# Minibinder mutations at a glutamate-rich site on phosphodiesterase subunit delta

A tryptophan in a strand, preceded by two glutamates, marks this site on retinal rod rhodopsin-sensitive cGMP 3',5'-cyclic phosphodiesterase subunit delta. All structures and binding outcomes here are computed, not measured.

Target: MSSVEDRAKEILQGFKLNWMNLRDAETGKVLWQGTEDLSVPGVEHEARVPKKILKCKAVSRELNFSSTEQMEKFRLEQKVFFKGQCLEEWFFEFGFVIPNSTNTWQSLIEAAPESQMMPANVLTGNVIIETKFFDDNLLVSTSRVRLFYV

Starting 86-residue binder: EDELYARARYLNRRLDETIARVRESEDEADIQEAVRLRLQMRDTIRRILGGEEVTFFKFDFNLSKGGGEFDFDRLRALAAARARAQ

Predicted structure:
């Protein structure tokens, strides 16, 4: 195993996603909460989110994570797949992570134009969020979550 | 010339129209057309932002005004900023 692969493994082993909230950014109302570590690779996670999230102009995402390892530039690349086609790609940067820390990371996800959102019945079960976790250019893990709109 | 922006404006209108049909019927042909149009829009935006010569695709580019209209002014501002970084 190369030293690069060793470092990625060390970061992954010391990383835990503790909880996540999705809020309507305009009202502050929590629409969805999860305590499962959706960052764990090798399985297809599932998340059941309320249909009304599709009507939000923006969603505030709060991620609480712990890391034993220092990271120089923690960031995410997320792809939104619909029936296997990547329709969107999102980028979020947290930055420097203090070793042995627990952090809450707030990000804003702005919606596509409301008139261009597919209906929930079409989306449910057909949307995969692929998340790649990086420290700068080092890929730490890839995880996948299938969305159901309820 | 603003051929890329004209194409983006065209695709934006076509997406509005096609999604309206999907909302009415959930017809598979309209769903596939919406997917095709969104992929074309993504490719058009990528070309506006510096296209094939950009080796790092580093950020979430959300052009919605919070679920309203597509923000072409924001797209132009971002494209100008990326050109200056050259």

Each variant is compared with the template, the best design so far. Below, residues numbered under 75 are the binder's and the rest are the target's, unless marked otherwise.

## Variant 1

Glu26Asp, Arg42Asn and Gly67His replace residues that lie against Val122, hydrogen-bond to the Cys86 backbone and graze target Lys57, respectively. The predicted flag is a possible no-op for affinity, so the template stays. Asp26 bonds to Asn121 and Asn42 to the Leu87 backbone, apparently trading comparable contacts.

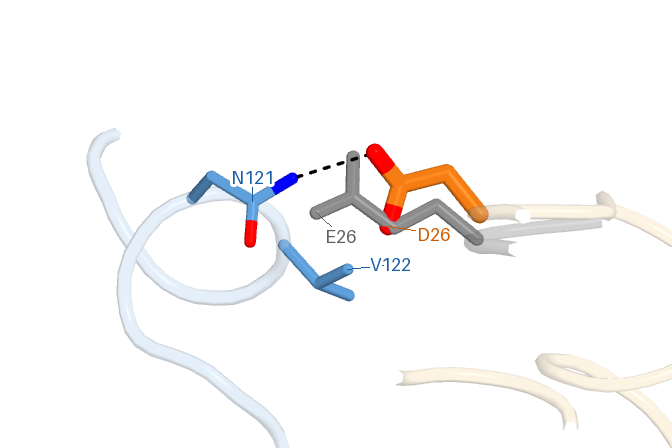
Glu26Asp near Asn121 and Val122, with the old side chain gray, the new one orange and target residues blue. In every panel, a dashed line is a polar contact in that particular model; the text follows the consensus of the predictions, so the two can differ.

## Variant 2

Asp16Glu lengthens a hydrogen-bond partner of Ser115 and Gln116, and Glu28Gln neutralizes the salt-bridge partner of Lys83. The pair is worth a look because it impairs predicted binding, and it is dropped. No reliable pose emerges, possibly reflecting the lost charge pair.

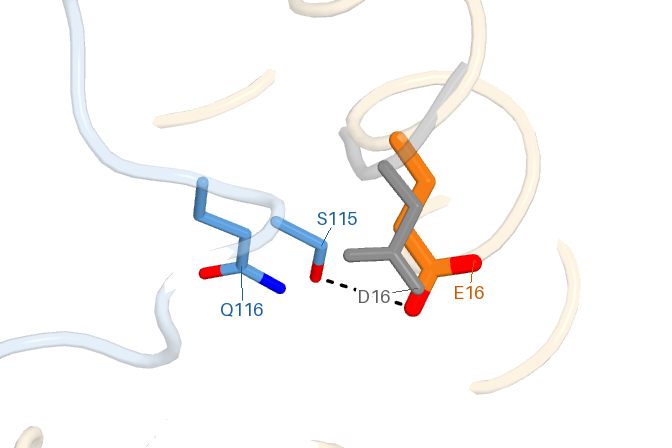
Asp16Glu near Ser115 and Gln116.

## Variant 3

Arg38Leu removes an arginine touching Leu87 and the Gln116 backbone, and Arg74Pro removes one paired with Glu110. As a variant of the template, this is a weaker predicted binder and is discarded. Its placement is uncertain, and proline may disrupt helix 4.

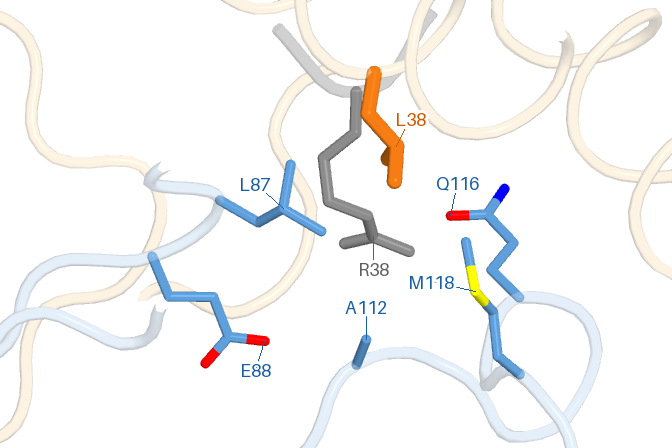
Arg38Leu near Leu87, Gln116 and Met118.

## Variant 4

Thr55Asn and Phe61Arg change residues without lasting target contacts, while Asp60Asn changes one resting on Trp90. The prediction flags a possible affinity gain, making this the template. Asn55 meets Phe91, Asn60 meets Pro113, and Arg61 forms a salt bridge with Glu110. A more positive binder plausibly suits these acidic strands.

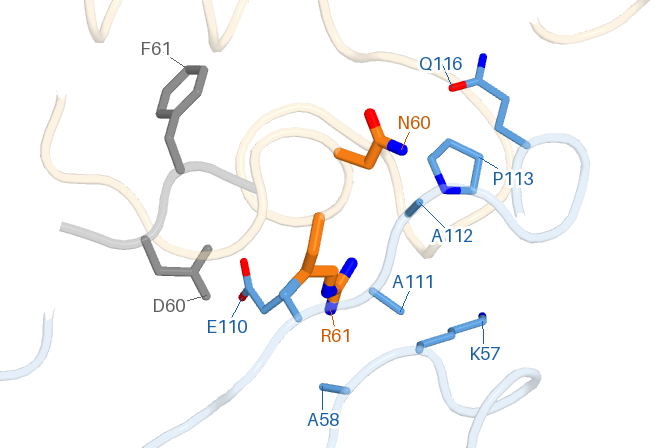
Asp60Asn and Phe61Arg near Glu110 and Pro113, with the old binder laid onto the new pose.

## Variant 5

Ile19Trp, Val35Trp and Lys58Asn alter residues lying against Gln116, the Phe82/Gln85 pair and Glu110, respectively. The combination merits attention because it severely impairs predicted binding, and it is rejected. The model cannot place it confidently, perhaps because two tryptophans crowd the helical face.

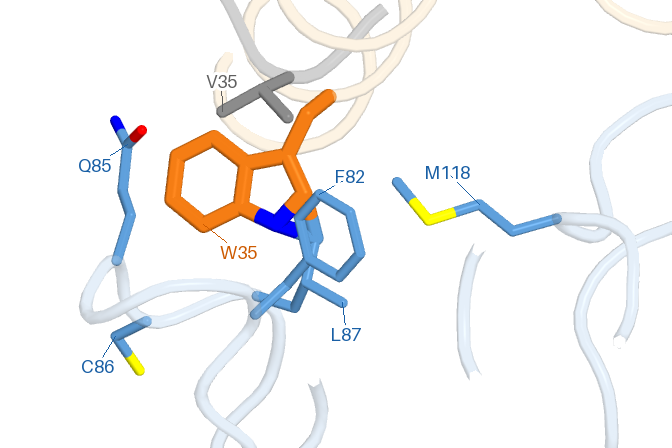
Val35Trp near Phe82, Gln85 and Leu87.

## Variant 6

Glu28Lys reverses the charge paired with Lys83, and Ala34Arg enlarges a residue grazing Met118. Relative to the template, which stays, this is a far weaker predicted binder. No dependable pose results. Repulsion from Lys83 or crowding at Met118 could be responsible.

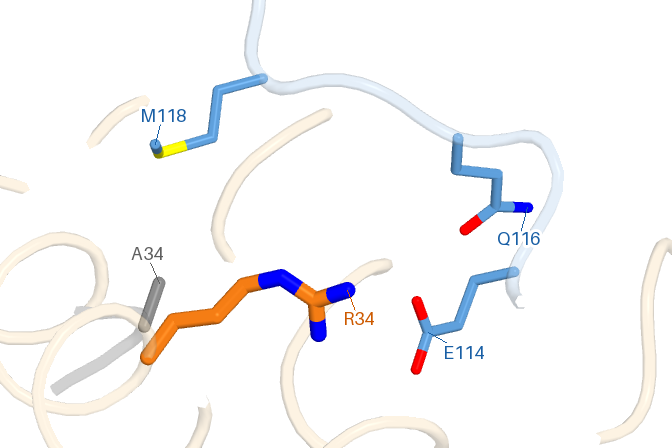
Ala34Arg near Gln116 and Met118.

## Variant 7

Ile31Val trims a side chain touching Phe82, Met118 and Val122, while Gly68Ala adds a methyl at the edge of Pro113. The predicted flag is a possible lack of effect on affinity, and neither is kept. Val31 loses Met118 but retains the other two, which may suffice. Ala68 only brushes the target.

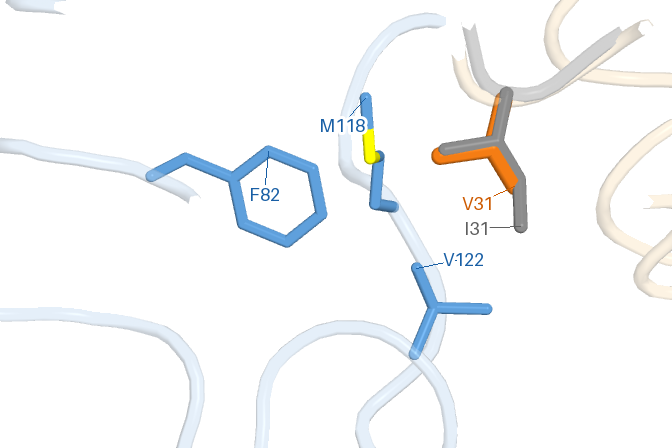
Ile31Val near Phe82, Met118 and Val122.

## Variant 8

Asn12Ala and Asp16Leu remove hydrogen-bond partners of Gln116, the latter also of Ser115, and Glu26Leu replaces a residue touching Val122. The set is notable for impairing predicted binding and is dropped. Leu16 rests on Ser115, while Ala12 and Leu26 barely reach the target. Nonpolar groups probably leave the Gln116 amide poorly satisfied.

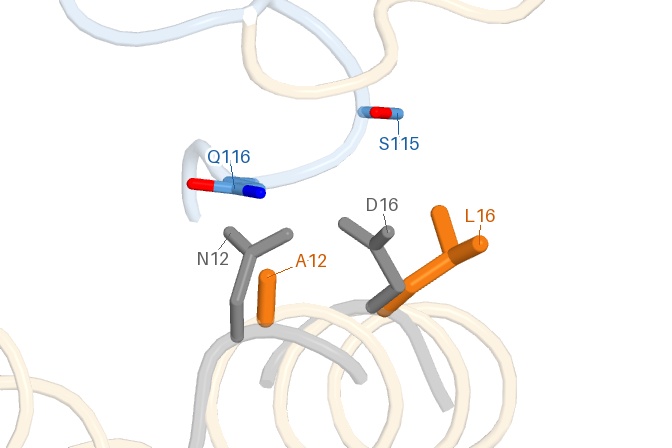
Asp16Leu and Asn12Ala near Ser115 and Gln116.

## Variant 9

Asp16Thr changes the partner of Ser115 and Gln116, while Lys58Phe and Arg61Phe remove two positive residues touching Glu110. This is predicted to be about as effective a binder as the template, which stays. Thr16 still bonds to Gln116. New backbone hydrogen bonds, from Phe58 to Glu88 and Ala112 and from Phe61 to Glu110, may offset the lost salt bridge.

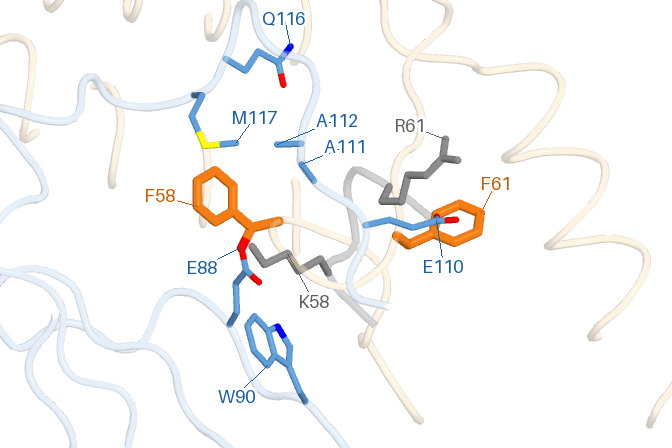
Lys58Phe and Arg61Phe near Glu88, Glu110 and Ala112.

## Variant 10

Glu53Arg reverses a negative charge near Glu89, Lys58Glu reverses a positive one against Glu110, and Ser64Tyr enlarges a residue on Pro113. The prediction flags a possible rise in affinity, and all three enter the template. Arg53 pairs with Glu77 and touches Phe91, despite nearby Arg75. Tyr64 adds a hydrogen bond to Gln116, while Glu58 loses contact. Better charge matching at 53 and the longer reach at 64 may both contribute.

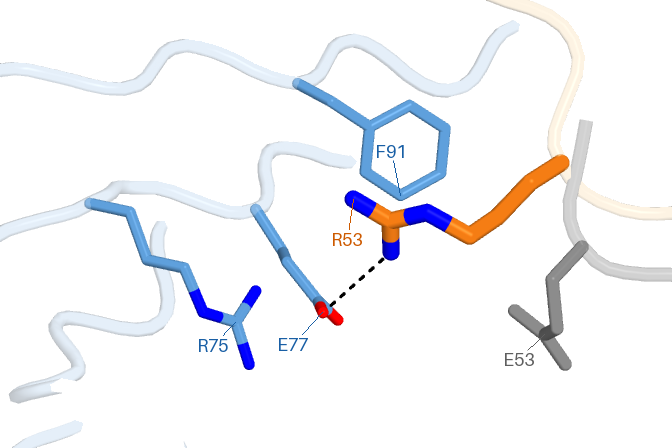
Glu53Arg near Arg75, Glu77 and Phe91.

## Variant 11

Ile31Met changes the residue touching Phe82, Met118 and Val122. Asn55Thr and Asn60Tyr replace asparagines bonded to the backbones of Phe91 and Glu110. The trio is worth examining because it sharply impairs predicted binding, and it is rejected. Met31 retains only Val122, and both backbone bonds disappear. Tyr60 gains a hydrogen bond to Glu88, apparently too little compensation.

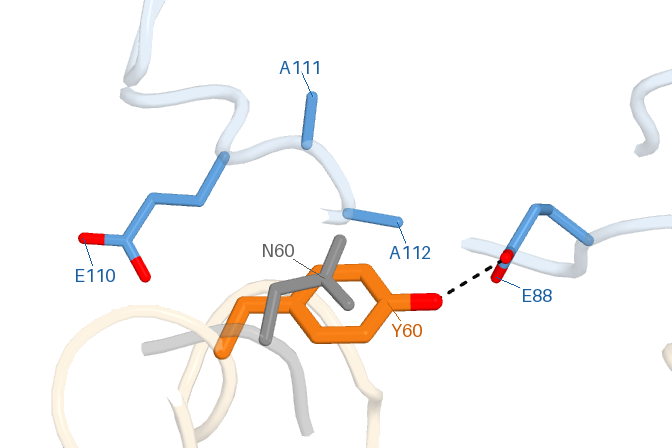
Asn60Tyr near Glu88, Glu110, Ala111 and Ala112.

## Variant 12

Asn12Ser shortens a partner of Gln116, Leu39Ile reshapes a contact with Leu87, and Phe57Glu replaces a ring against Trp90, Phe92 and Ile109. Predicted binding is about equal to that of the template, which stays. Ser12 keeps the hydrogen bonds, and Ile39 adds Gln85. Glu57 loses both aromatic partners and approaches the like-charged Glu110, a tolerance the contacts do not readily explain.

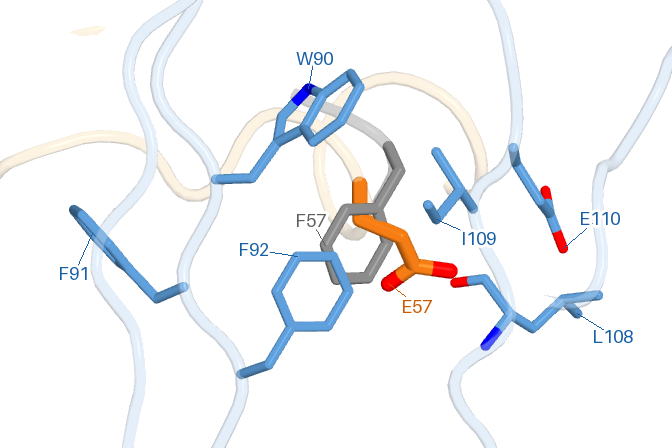
Phe57Glu near Trp90, Phe92, Ile109 and Glu110.

## Variant 13

Asn60Asp, Arg61Phe and Tyr64Ser restore starting residues in place of two partners of Glu110 and one of Pro113 and Gln116. The predicted flag is a possible affinity loss, so the template stays. Asp60 and Phe61 make no lasting contact, and Ser64 keeps only Pro113. The missing polar bonds are the likely cause.

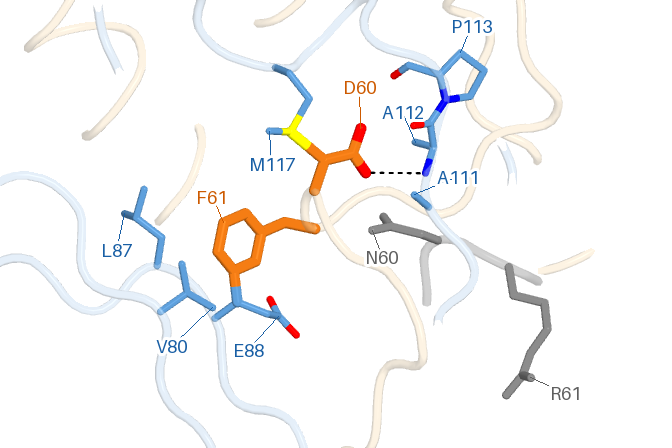
Asn60Asp and Arg61Phe near Glu88, Ala111 and Ala112, with the old binder laid onto the new pose.

## Variant 14

Glu3Pro changes a residue without steady target contact. Arg38Met and Leu39Ile change two touching Leu87, the arginine also pairing with Glu88. The set deserves a look because it improves predicted binding, and it becomes the template. Met38 spans Leu87 and Met118, Ile39 adds Gln85, and Pro3 makes no lasting contact. Methionine plausibly suits this nonpolar patch, although no variant isolates it.

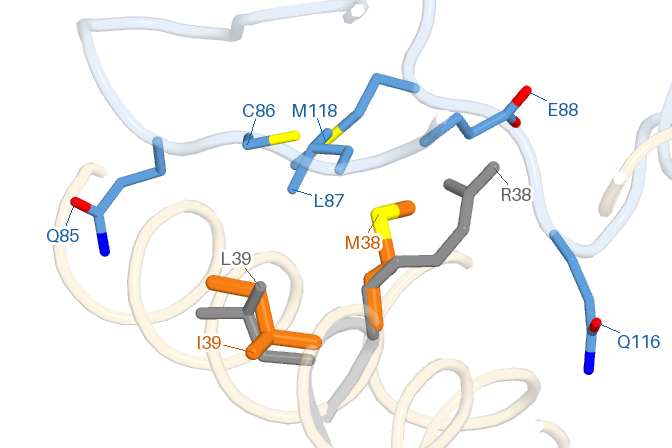
Arg38Met and Leu39Ile near Gln85, Leu87 and Met118.

## Variant 15

Phe56Tyr adds a hydroxyl to a ring on Glu88, and Phe57Met replaces the ring against Trp90, Phe92 and Ile109. This is a stronger predicted binder than the template and replaces it. Tyr56 forms a backbone-to-backbone hydrogen bond with Glu89, Met57 keeps the old contacts and adds Glu110, and Arg53 also pairs with Glu89. The segment may fit the strands more closely.

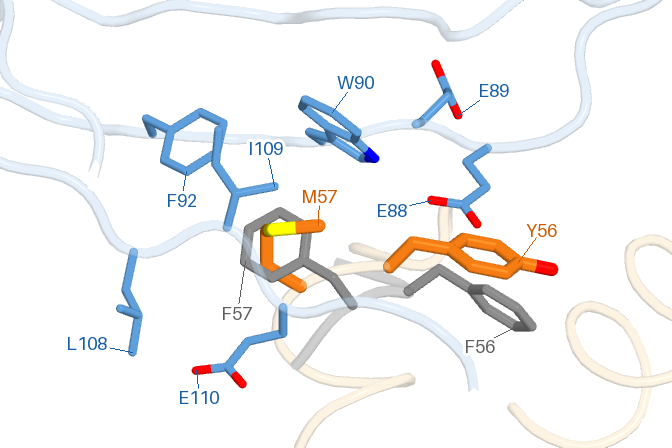
Phe57Met and Phe56Tyr near Glu88, Glu89, Trp90 and Phe92.

## Variant 16

Gln32Leu changes a residue grazing Lys83, Ile39Trp enlarges one on Gln85, and Arg53Asn removes the partner of Glu77 and Glu89. The prediction flags a possible large affinity loss, and the template stays. Leu32 brushes Gln85, and Trp39 spreads from Cys86 to Glu89, while Ile19 and Ala34 lose Met118. Asn53 keeps only Phe91. Displaced helices and the missing salt bridges could both matter.

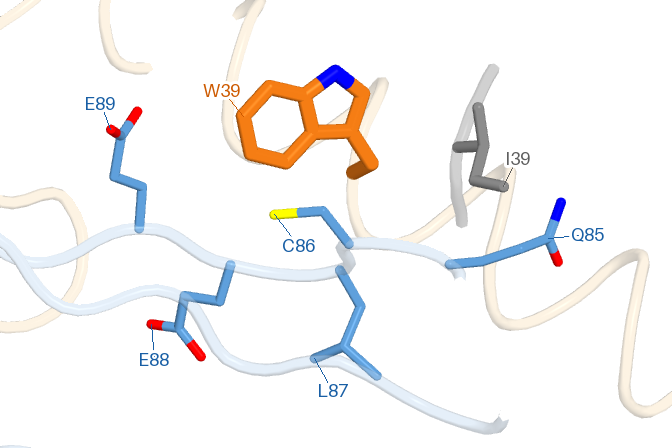
Ile39Trp near Cys86, Leu87, Glu88 and Glu89.

## Variant 17

Arg53Glu and Arg61Phe remove the arginines paired with Glu77, Glu89 and Glu110, while Tyr56Phe alters the ring on Glu88. The combination is of interest because it greatly impairs predicted binding, and it is rejected. Glu53 barely reaches Phe91, and Phe61 still rests on Glu110. Phe56 preserves the tyrosine's contacts, pointing to the lost charge pairs as the likely cause.

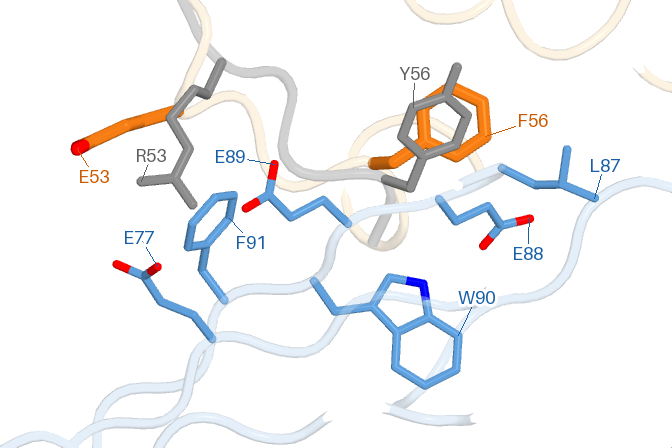
Tyr56Phe and Arg53Glu near Glu77, Glu88, Glu89 and Phe91.

## What the predictions favor

Variant 15 is the best design, also carrying the mutations of variants 4, 10 and 14. Its modelled interface is confident, and its predicted binding is far better than that of the starting design.

Final binder: EDPLYARARYLNRRLDETIARVRESEDEADIQEAVRLMIQMRDTIRRILGGERVNYMEFNRNLYKGGGEFDFDRLRALAAARARAQ

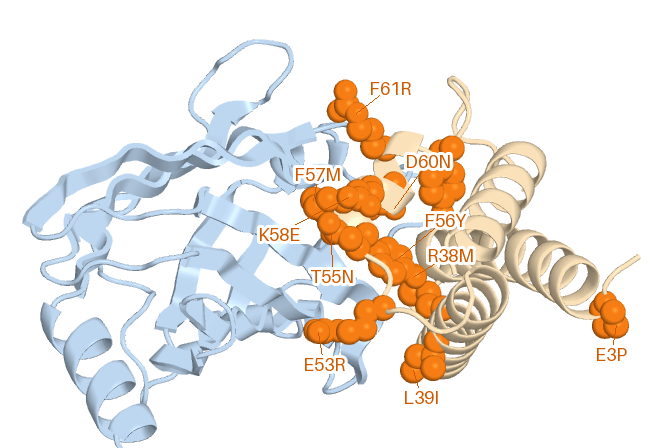
The final complex, with the target pale blue, the binder pale orange and side chains that differ from the start as orange spheres.

Because mutations were tested in groups, individual preferences remain inferences. The predictions favor arginine at binder positions 53 and 61, facing target Glu77, Glu89 and Glu110, and an acid at 28, facing Lys83. They favor asparagines at 55 and 60 to bond with the target backbone, small polar residues at 12 and 16 for Gln116, and tyrosine at 64 against Pro113 and Gln116.

Moderately sized nonpolar residues at 19, 31, 35, 38 and 39 suit the surface around Phe82, Leu87 and Met118. Tyr56 with Met57 is the preferred pair along the Trp90 strand, although 57 tolerates change. The predictions argue against tryptophan at 19, 35 or 39, arginine at 34, proline within helix 4, and loss of the charge at 28 or of Arg53.